User: The target is a DUF732 domain-containing protein from Mycolicibacterium.

Target sequence: MAALLVGAGGVVAAAPANAGKDDDEFIELLDIEGVPYANETEVIRAGKQYCLDRSRPNANMGQVNNDVMTKMEWSISELQDFARSAMRTLC

Starting nanobody, numbered sequentially along the chain: QVQLQESGGGLVQAGGSLRLSCAVSGITVSDAHTYWYRQAPGKQRELVAIIYDSGTTRYADSAKGRFTISRDNTKNTVYLQMDNLKPEDTAVYYCNAWVSGNDYWGQGTQVTVSS

Predicted complex (target, then binder):
């Protein structure tokens, strides 16, 4: 089933569940944005971990962001692109 | 409520041009990140171009140099200008707006490029 249910004639379609496809779309976004990564598995894991860290009560997003930037060797701009893409697709 | 309506698709010969429009109501386009996707029969949906709320644009490699995404805030509309079209560009094109954690999708418009 496609990632998107498209309604016709006034029927409201909810976006279809797309496990695995969310990972593919995340990678597609990073590629378009020019965010570098060593391999897809590592960066998908980082994105999913980012979503978990972000959802924790009293999350210290300054620390989370700094840890990700240090691990992945990203600029602030690359982190922002990564975070937006994770939030759109994985979170 | 929020509605996105694509238009401007059709049949065009290779080398030709089309301009797609995504008319938006219910939200202000300059508050949203807007995406053009396309899906050819039997293929996975793919991202073509992005315009962020800031106005910054990004393009898939397949679109660079041929397609231009733009936004007209007074008409609350996003455009995709497609030049030098190829048969490989044949697909249903969808606009999508993402704002405040919500996705909104249009119904799509068919683009068919004949050789």
């Amino acid at each position: 089933m496609a990632a998107l249910l498209v309604g016709a004639g006034g029927v409201v379609a909810a976006a279809p569940a797309n496990a695995g496809k969310d990972d593919d779309e995340f990678i597609e976004l990073l590629d378009i944005e020019g965010v570098p990564y060593a391999n897809e598995t590592e960066v998908i894991r980082a994105g999913k971990q980012y979503c978990l860290d972000r959802s924790r009560p009293n999350a210290n997003m300054g620390q989370v962001n700094n840890d990700v930037m240090t691990k992945m060797e990203w600029s602030i701009s690359e982190l922002q692109d990564f975070a937006r893409s994770a939030m759109r697709t994985l979170c | 409520q929020v509605q996105l309506q694509e238009s401007g698709g059709g049949l065009v010969q290779a080398g030709g041009s089309l301009r797609l429009s995504c008319a938006v109501s219910g939200i202000t386009v300059s508050d949203a990140h807007t995406y053009w996707y396309r899906q050819a029969p039997g293929k996975q949906r793919e991202l073509v171009a992005i315009i962020y709320d800031s106005g910054t644009t990004r393009y898939a490699d397949s679109a660079k140099g041929r397609f231009t995404i733009s936004r007209d805030n007074t008409k609350n509309t996003v455009y995709l200008q497609m030049d030098n079209l190829k048969p490989e560009d044949t697909a249903v094109y969808y606009c999508n707006a993402w704002v405040s954690g919500n996705d909104y999708w249009g119904q799509g418009t068919q683009v068919t490029v004949s050789s």

Advisor: The structures discussed here are models, so every effect on binding is a prediction and not a measurement.

User: What does Y52L do to the nanobody?

Advisor: It is expected to be a much weaker binder. Tyr52, in CDR2, hydrogen-bonds to the target's Glu33 and Arg84 and rests against that arginine. Leucine has no polar group to offer these charged residues, which may be why the mutant finds no reliable placement on the target.

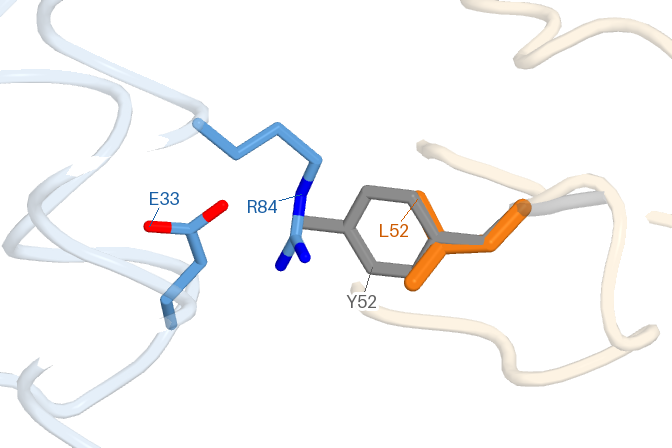
Y52L near the target's Glu33 and Arg84, with the old side chain in gray, the new one in orange and target residues in blue. Throughout, dashed lines are the polar contacts of just the one model drawn; the discussion ignores those that don't recur across predictions.

User: How about Y35Q, in CDR1?

Advisor: Predicted affinity is far lower. The binder's Tyr35 lies against the target's Arg88, and with glutamine the binding position becomes uncertain. An aromatic ring gives an arginine a broad, flat surface that a flexible amide probably cannot replace.

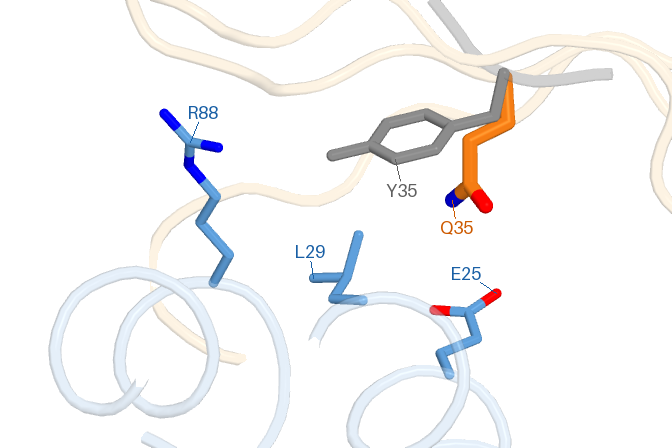
Y35Q with the target's Glu25, Leu29 and Arg88.

User: And Y35K+I50V+Y59D together?

Advisor: This design comes out far behind in the prediction, with no dependable docking. Lysine would put a positive charge where Tyr35 meets the target's Arg88. In CDR2, Ile50 only grazes the target's Leu29 and Ile32, and Tyr59 only grazes Ile32. Losing Tyr35 is a plausible cause, but the mutations cannot be judged separately here.

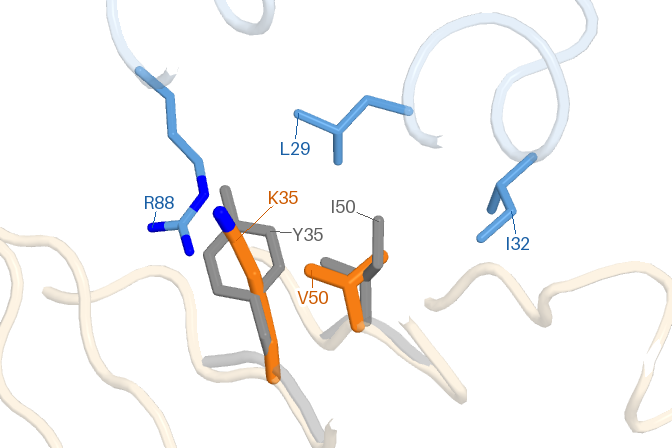
Y35K and I50V overlaid on the earlier pose, beside the target's Leu29, Ile32 and Arg88.

User: What happens with Y52K+S54D+W98Y?

Advisor: It is a better predicted binder and becomes the best design so far. Lys52 gives up the tyrosine's hold on the target's Arg84, but forms a salt bridge with Asp81, lies along Glu33 and hydrogen-bonds to its backbone. A long, positive side chain seems well suited to those acidic neighbors. In CDR3, Trp98 lay against the target's Met87 and Arg88, whereas Tyr98 lies against Arg84 and Arg88. Position 54, in CDR2, makes no lasting contact before or after.

The nanobody also shifts. Its His33 gains hydrogen bonds to Asp81 and Arg84, and Tyr35 leaves Arg88 and bonds to Glu33. Its Tyr37 loses a hydrogen bond to Arg88, and Ala60 leaves Ile32. No single mutation can take the credit, and all three carry forward.

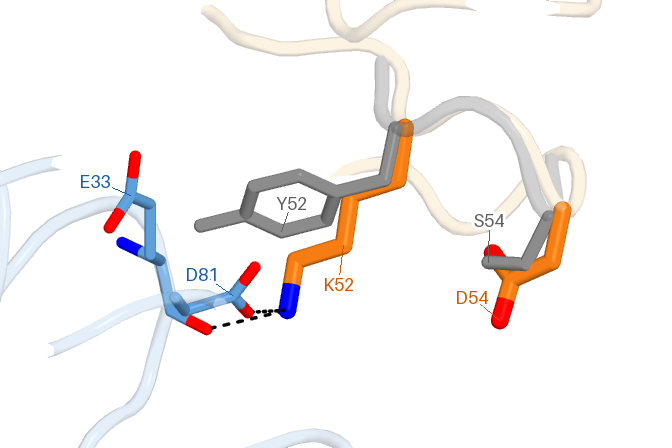
Y52K and S54D with the target's Glu33 and Asp81, the old binder overlaid on the new pose.

User: On that background, what about H33K+Y59F+D103P?

Advisor: The prediction puts it far behind the best design so far, and its placement is unclear. His33, in CDR1, bonds to the target's Asp81 and Arg84, and lysine might suit the acid while repelling the arginine. Proline removes the salt bridge from Asp103, in CDR3, to the target's Arg88, and restricts the backbone. Tyr59 has only a glancing contact with Ile32. Any of these changes could contribute.

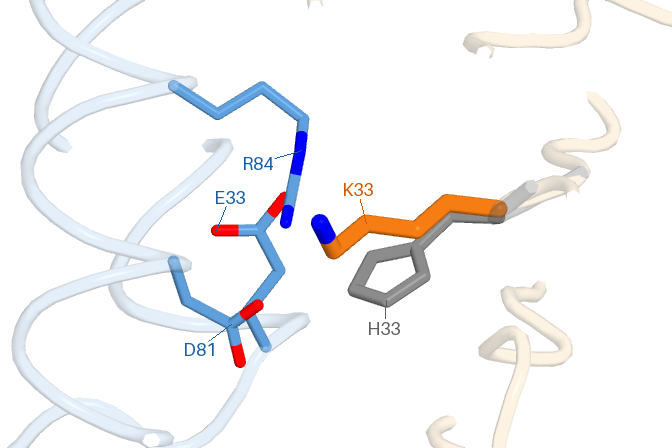
H33K overlaid on the earlier pose, near the target's Glu33, Asp81 and Arg84.

User: What does I50V do alone?

Advisor: Predicted affinity is much higher, making this the best design so far. The binder's residue 50 sits against the target's Ile32 both before and after, so the contacts don't explain the gain. Valine is still hydrophobic and branched but one carbon smaller, and it may simply fit better. This also suggests that I50V was not the problem in Y35K+I50V+Y59D, although the background differed.

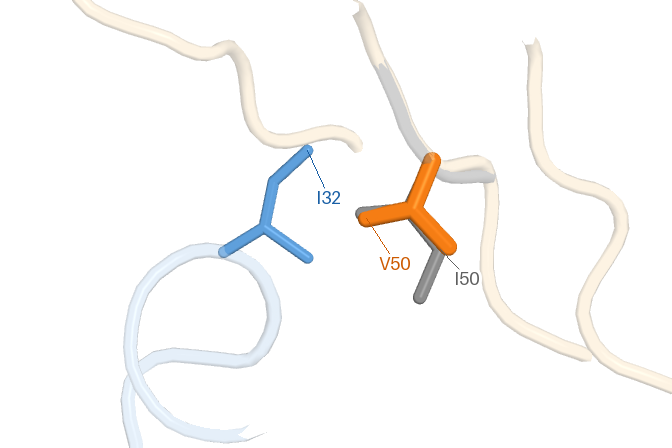
I50V beside the target's Ile32, the old binder overlaid on the new pose.

User: With Val50 in place, how does D103G fare?

Advisor: A much weaker binder is expected. Glycine cannot keep Asp103's salt bridge to the target's Arg88 and makes no persistent contact of its own. The nanobody moves, its His33 loses the bond to Asp81, and its framework Arg45 loses both a contact with Pro16 and a salt bridge to Glu25. The charge pair at 103 appears to steady distant parts of the interface.

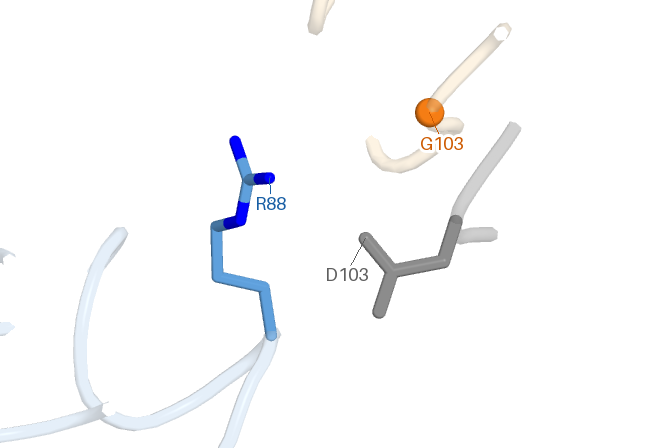
D103G next to the target's Arg88.

User: What about V50L+R58E+Y98F?

Advisor: That is a far poorer predicted binder, without a trustworthy bound arrangement. Arg58, in CDR2, bonds to the backbone of the target's Asp31 and Ile32 and lies across Ile32, Glu33 and Gly34. Glutamate would bring a negative charge to this already acidic stretch. Leucine adds bulk against Ile32, and phenylalanine removes Tyr98's hydroxyl near Arg84 and Arg88. The charge reversal is a likely suspect, though it is not isolated.

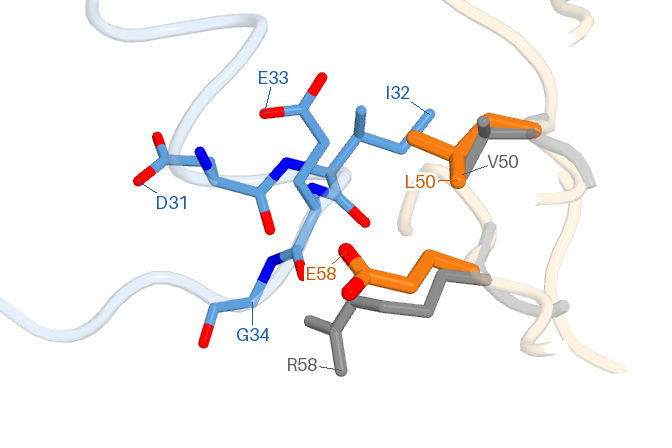
R58E and V50L overlaid on the earlier pose, with the target's Asp31, Ile32, Glu33 and Gly34.

User: And H33Y+V50I+T56I?

Advisor: It falls well behind in the prediction. Tyr33 bonds to the target's Arg84 and rests on it, but lacks the histidine's bond to Asp81. Ile50 still meets Ile32, and position 56, in CDR2, has no stable contact either way.

Around the target's Glu33, the binder's Tyr35 loses its hydrogen bond, and Lys52 trades its backbone bond and close packing for a salt bridge. Tyr35 now touches the target's Arg88, and the binder's Gln44 touches Lys21. Undoing the favorable I50V could account for much of the loss, so tyrosine at 33 is not judged on its own.

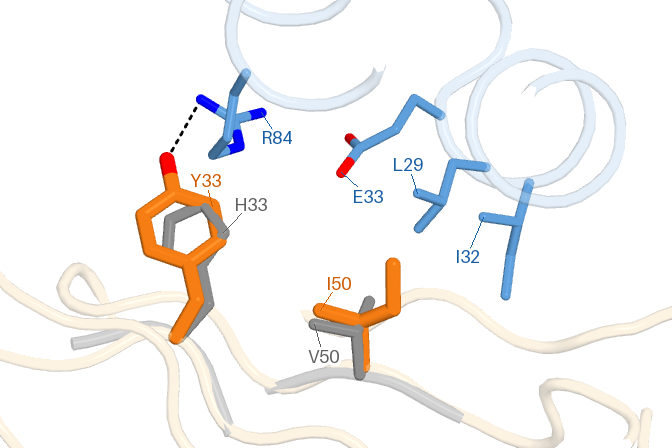
H33Y and V50I with the target's Leu29, Ile32, Glu33 and Arg84, the old binder overlaid on the new pose.

User: What is the effect of Y98S?

Advisor: Predicted affinity drops sharply. Tyr98 lies against the target's Arg84 and Arg88, while serine leaves only a backbone hydrogen bond with Arg84. As the binder repositions, its His33 loses the bond to Arg84, and its framework Arg45 and Trp105 come away from the target's Pro16 and Ala15. A hydroxyl without the ring is apparently not enough.

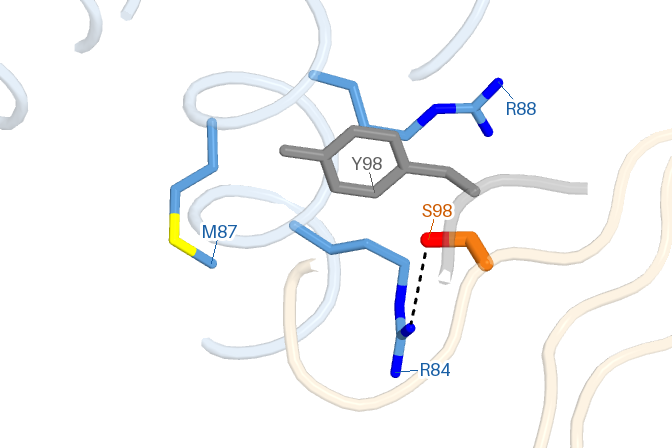
Y98S with the target's Arg84, Met87 and Arg88.

User: How does R58N compare?

Advisor: It is expected to be a far weaker binder than the best design so far. Asn58 still touches the target's Ile32 and bonds to its backbone, but loses the arginine's backbone bond to Asp31 and its contact with Glu33 and Gly34. The pose changes, bringing the binder's Gln44 against the target's Lys21. Arginine's reach and positive charge probably both matter along this acidic stretch.

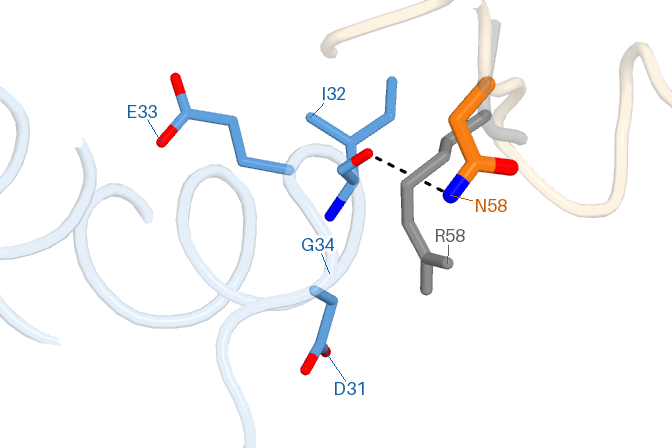
R58N with the target's Asp31, Ile32, Glu33 and Gly34.

User: What about N96Q, in CDR3?

Advisor: This one comes out far behind in the prediction. Both amides hydrogen-bond to the target's Arg88, but with glutamine the nanobody sits differently: its Tyr35 gains contact with Arg88 and its His33 loses the bond to Asp81. The extra carbon may preserve the local bond at the cost of the fit elsewhere.

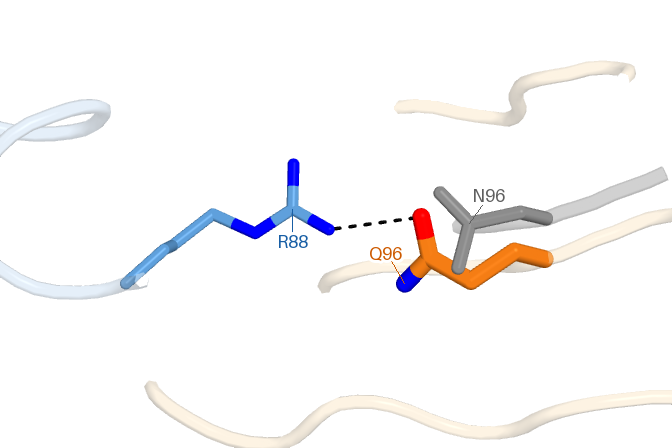
N96Q beside the target's Arg88.

User: And Y35W+Y98S+D103E?

Advisor: The result is a much poorer predicted binder, with no well-defined position on the target. Tryptophan is bulkier than Tyr35, which now rests on the target's Leu29 and bonds to Glu33. Glutamate keeps Asp103's charge but lengthens the side chain facing Arg88. Serine removes the ring against Arg84 and Arg88, and since Y98S is costly alone, this says little about the other mutations.

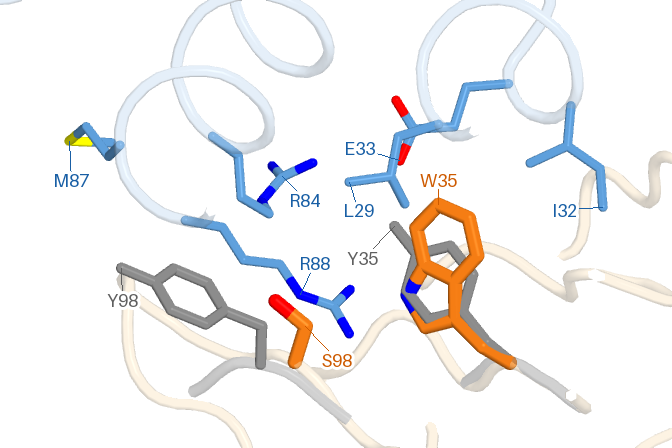
Y35W and Y98S overlaid on the earlier pose, with the target's Leu29, Ile32, Glu33, Arg84, Met87 and Arg88.

User: What does Y98L do?

Advisor: Predicted affinity is far lower, and the model cannot place the nanobody reliably. Leucine is hydrophobic but lacks the flat aromatic face that Tyr98 presents to the target's Arg84 and Arg88. Greasy bulk alone does not seem to satisfy these arginines.

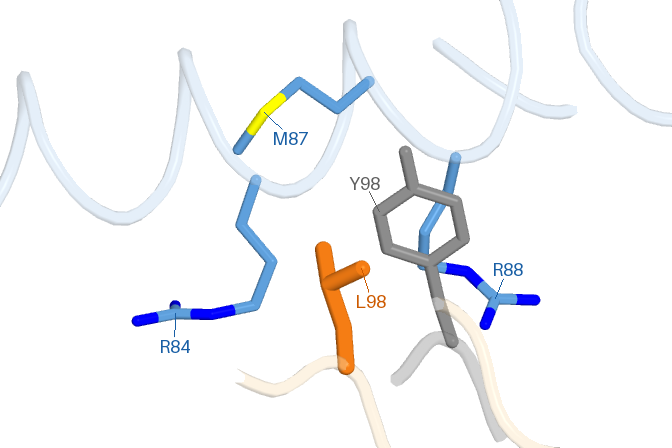
Y98L near the target's Arg84, Met87 and Arg88.

User: How about Y35K+Y98E+D103R?

Advisor: It trails by a wide margin in the prediction, and how it would dock is uncertain. The mutations remove Tyr35's ring from the target's Leu29 and Tyr98's from Arg84 and Arg88. Lys35 and Glu98 could in principle pair with nearby opposite charges, but Arg103 would replace a salt bridge to Arg88 with likely repulsion. Their separate effects remain unknown.

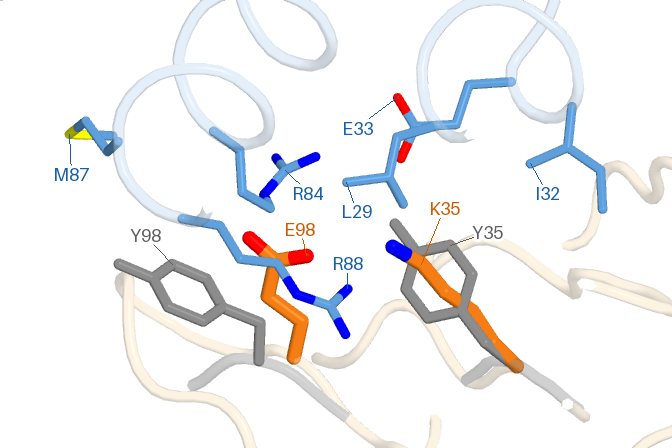
Y98E and Y35K overlaid on the earlier pose, with the target's Leu29, Ile32, Glu33, Arg84, Met87 and Arg88.

User: And Y98D by itself?

Advisor: It is expected to be a much weaker binder. Asp98 forms salt bridges with the target's Arg84 and Arg88, but keeps the tyrosine's close packing only with Arg84. The binder shifts, its Tyr35 meets Arg88, and its Arg45 and Trp105 lose the target's Pro16 and Ala15, as with serine. Matching the charge apparently cannot replace the ring's role in positioning the nanobody.

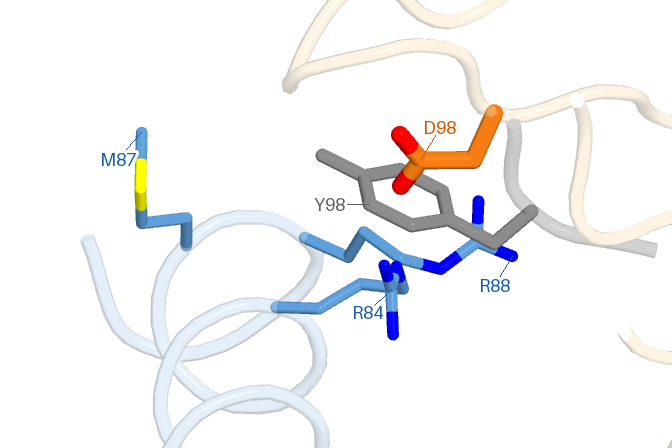
Y98D with the target's Arg84, Met87 and Arg88.

User: Which design is best overall?

Advisor: The one carrying I50V+Y52K+S54D+W98Y. Its predicted affinity is far higher than that of the starting nanobody, and its interface is modeled with confidence.

Final sequence: QVQLQESGGGLVQAGGSLRLSCAVSGITVSDAHTYWYRQAPGKQRELVAVIKDDGTTRYADSAKGRFTISRDNTKNTVYLQMDNLKPEDTAVYYCNAYVSGNDYWGQGTQVTVSS

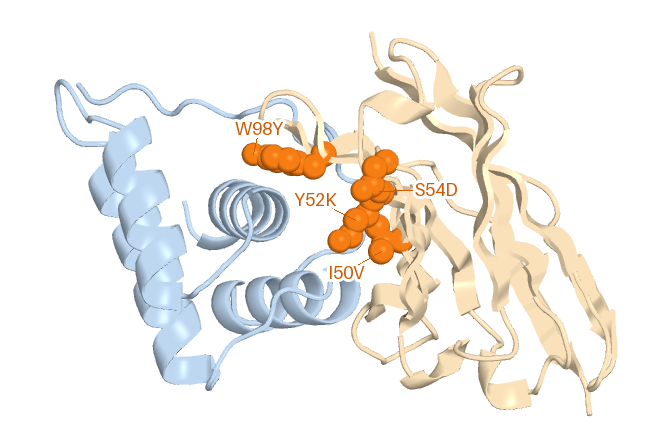
The final complex, with the target in pale blue, the binder in pale orange and the side chains that differ from the start as orange spheres.

User: What does this target want from a binder?

Advisor: Against the target's Arg84 and Arg88, the predictions favor an aromatic ring, Tyr98, supported by the short amide Asn96 and the acidic Asp103 at Arg88. His33 links Arg84 with Asp81.

Along the target's stretch from Asp31 to Gly34, they favor long, positive side chains that bond to the backbone: Arg58, and probably Lys52, which also pairs with Asp81 but was never introduced alone. The small, hydrophobic Val50 suits Ile32, and Tyr35 combines packing on Leu29 with a hydrogen bond to Glu33.

The framework contributes too. The binder's Leu47 covers the target's Glu28, Leu29 and Ile32, its Arg45 pairs with Glu25, and Arg45, Tyr94 and Trp105 meet the loop around Ala15 and Pro16.

The predictions argue against removing the ring at 35 or 98, placing leucine at 52, enlarging 50 or 96, shortening 58, or dropping the acid at 103. They favor keeping the whole interface in register over adding a salt bridge that displaces it.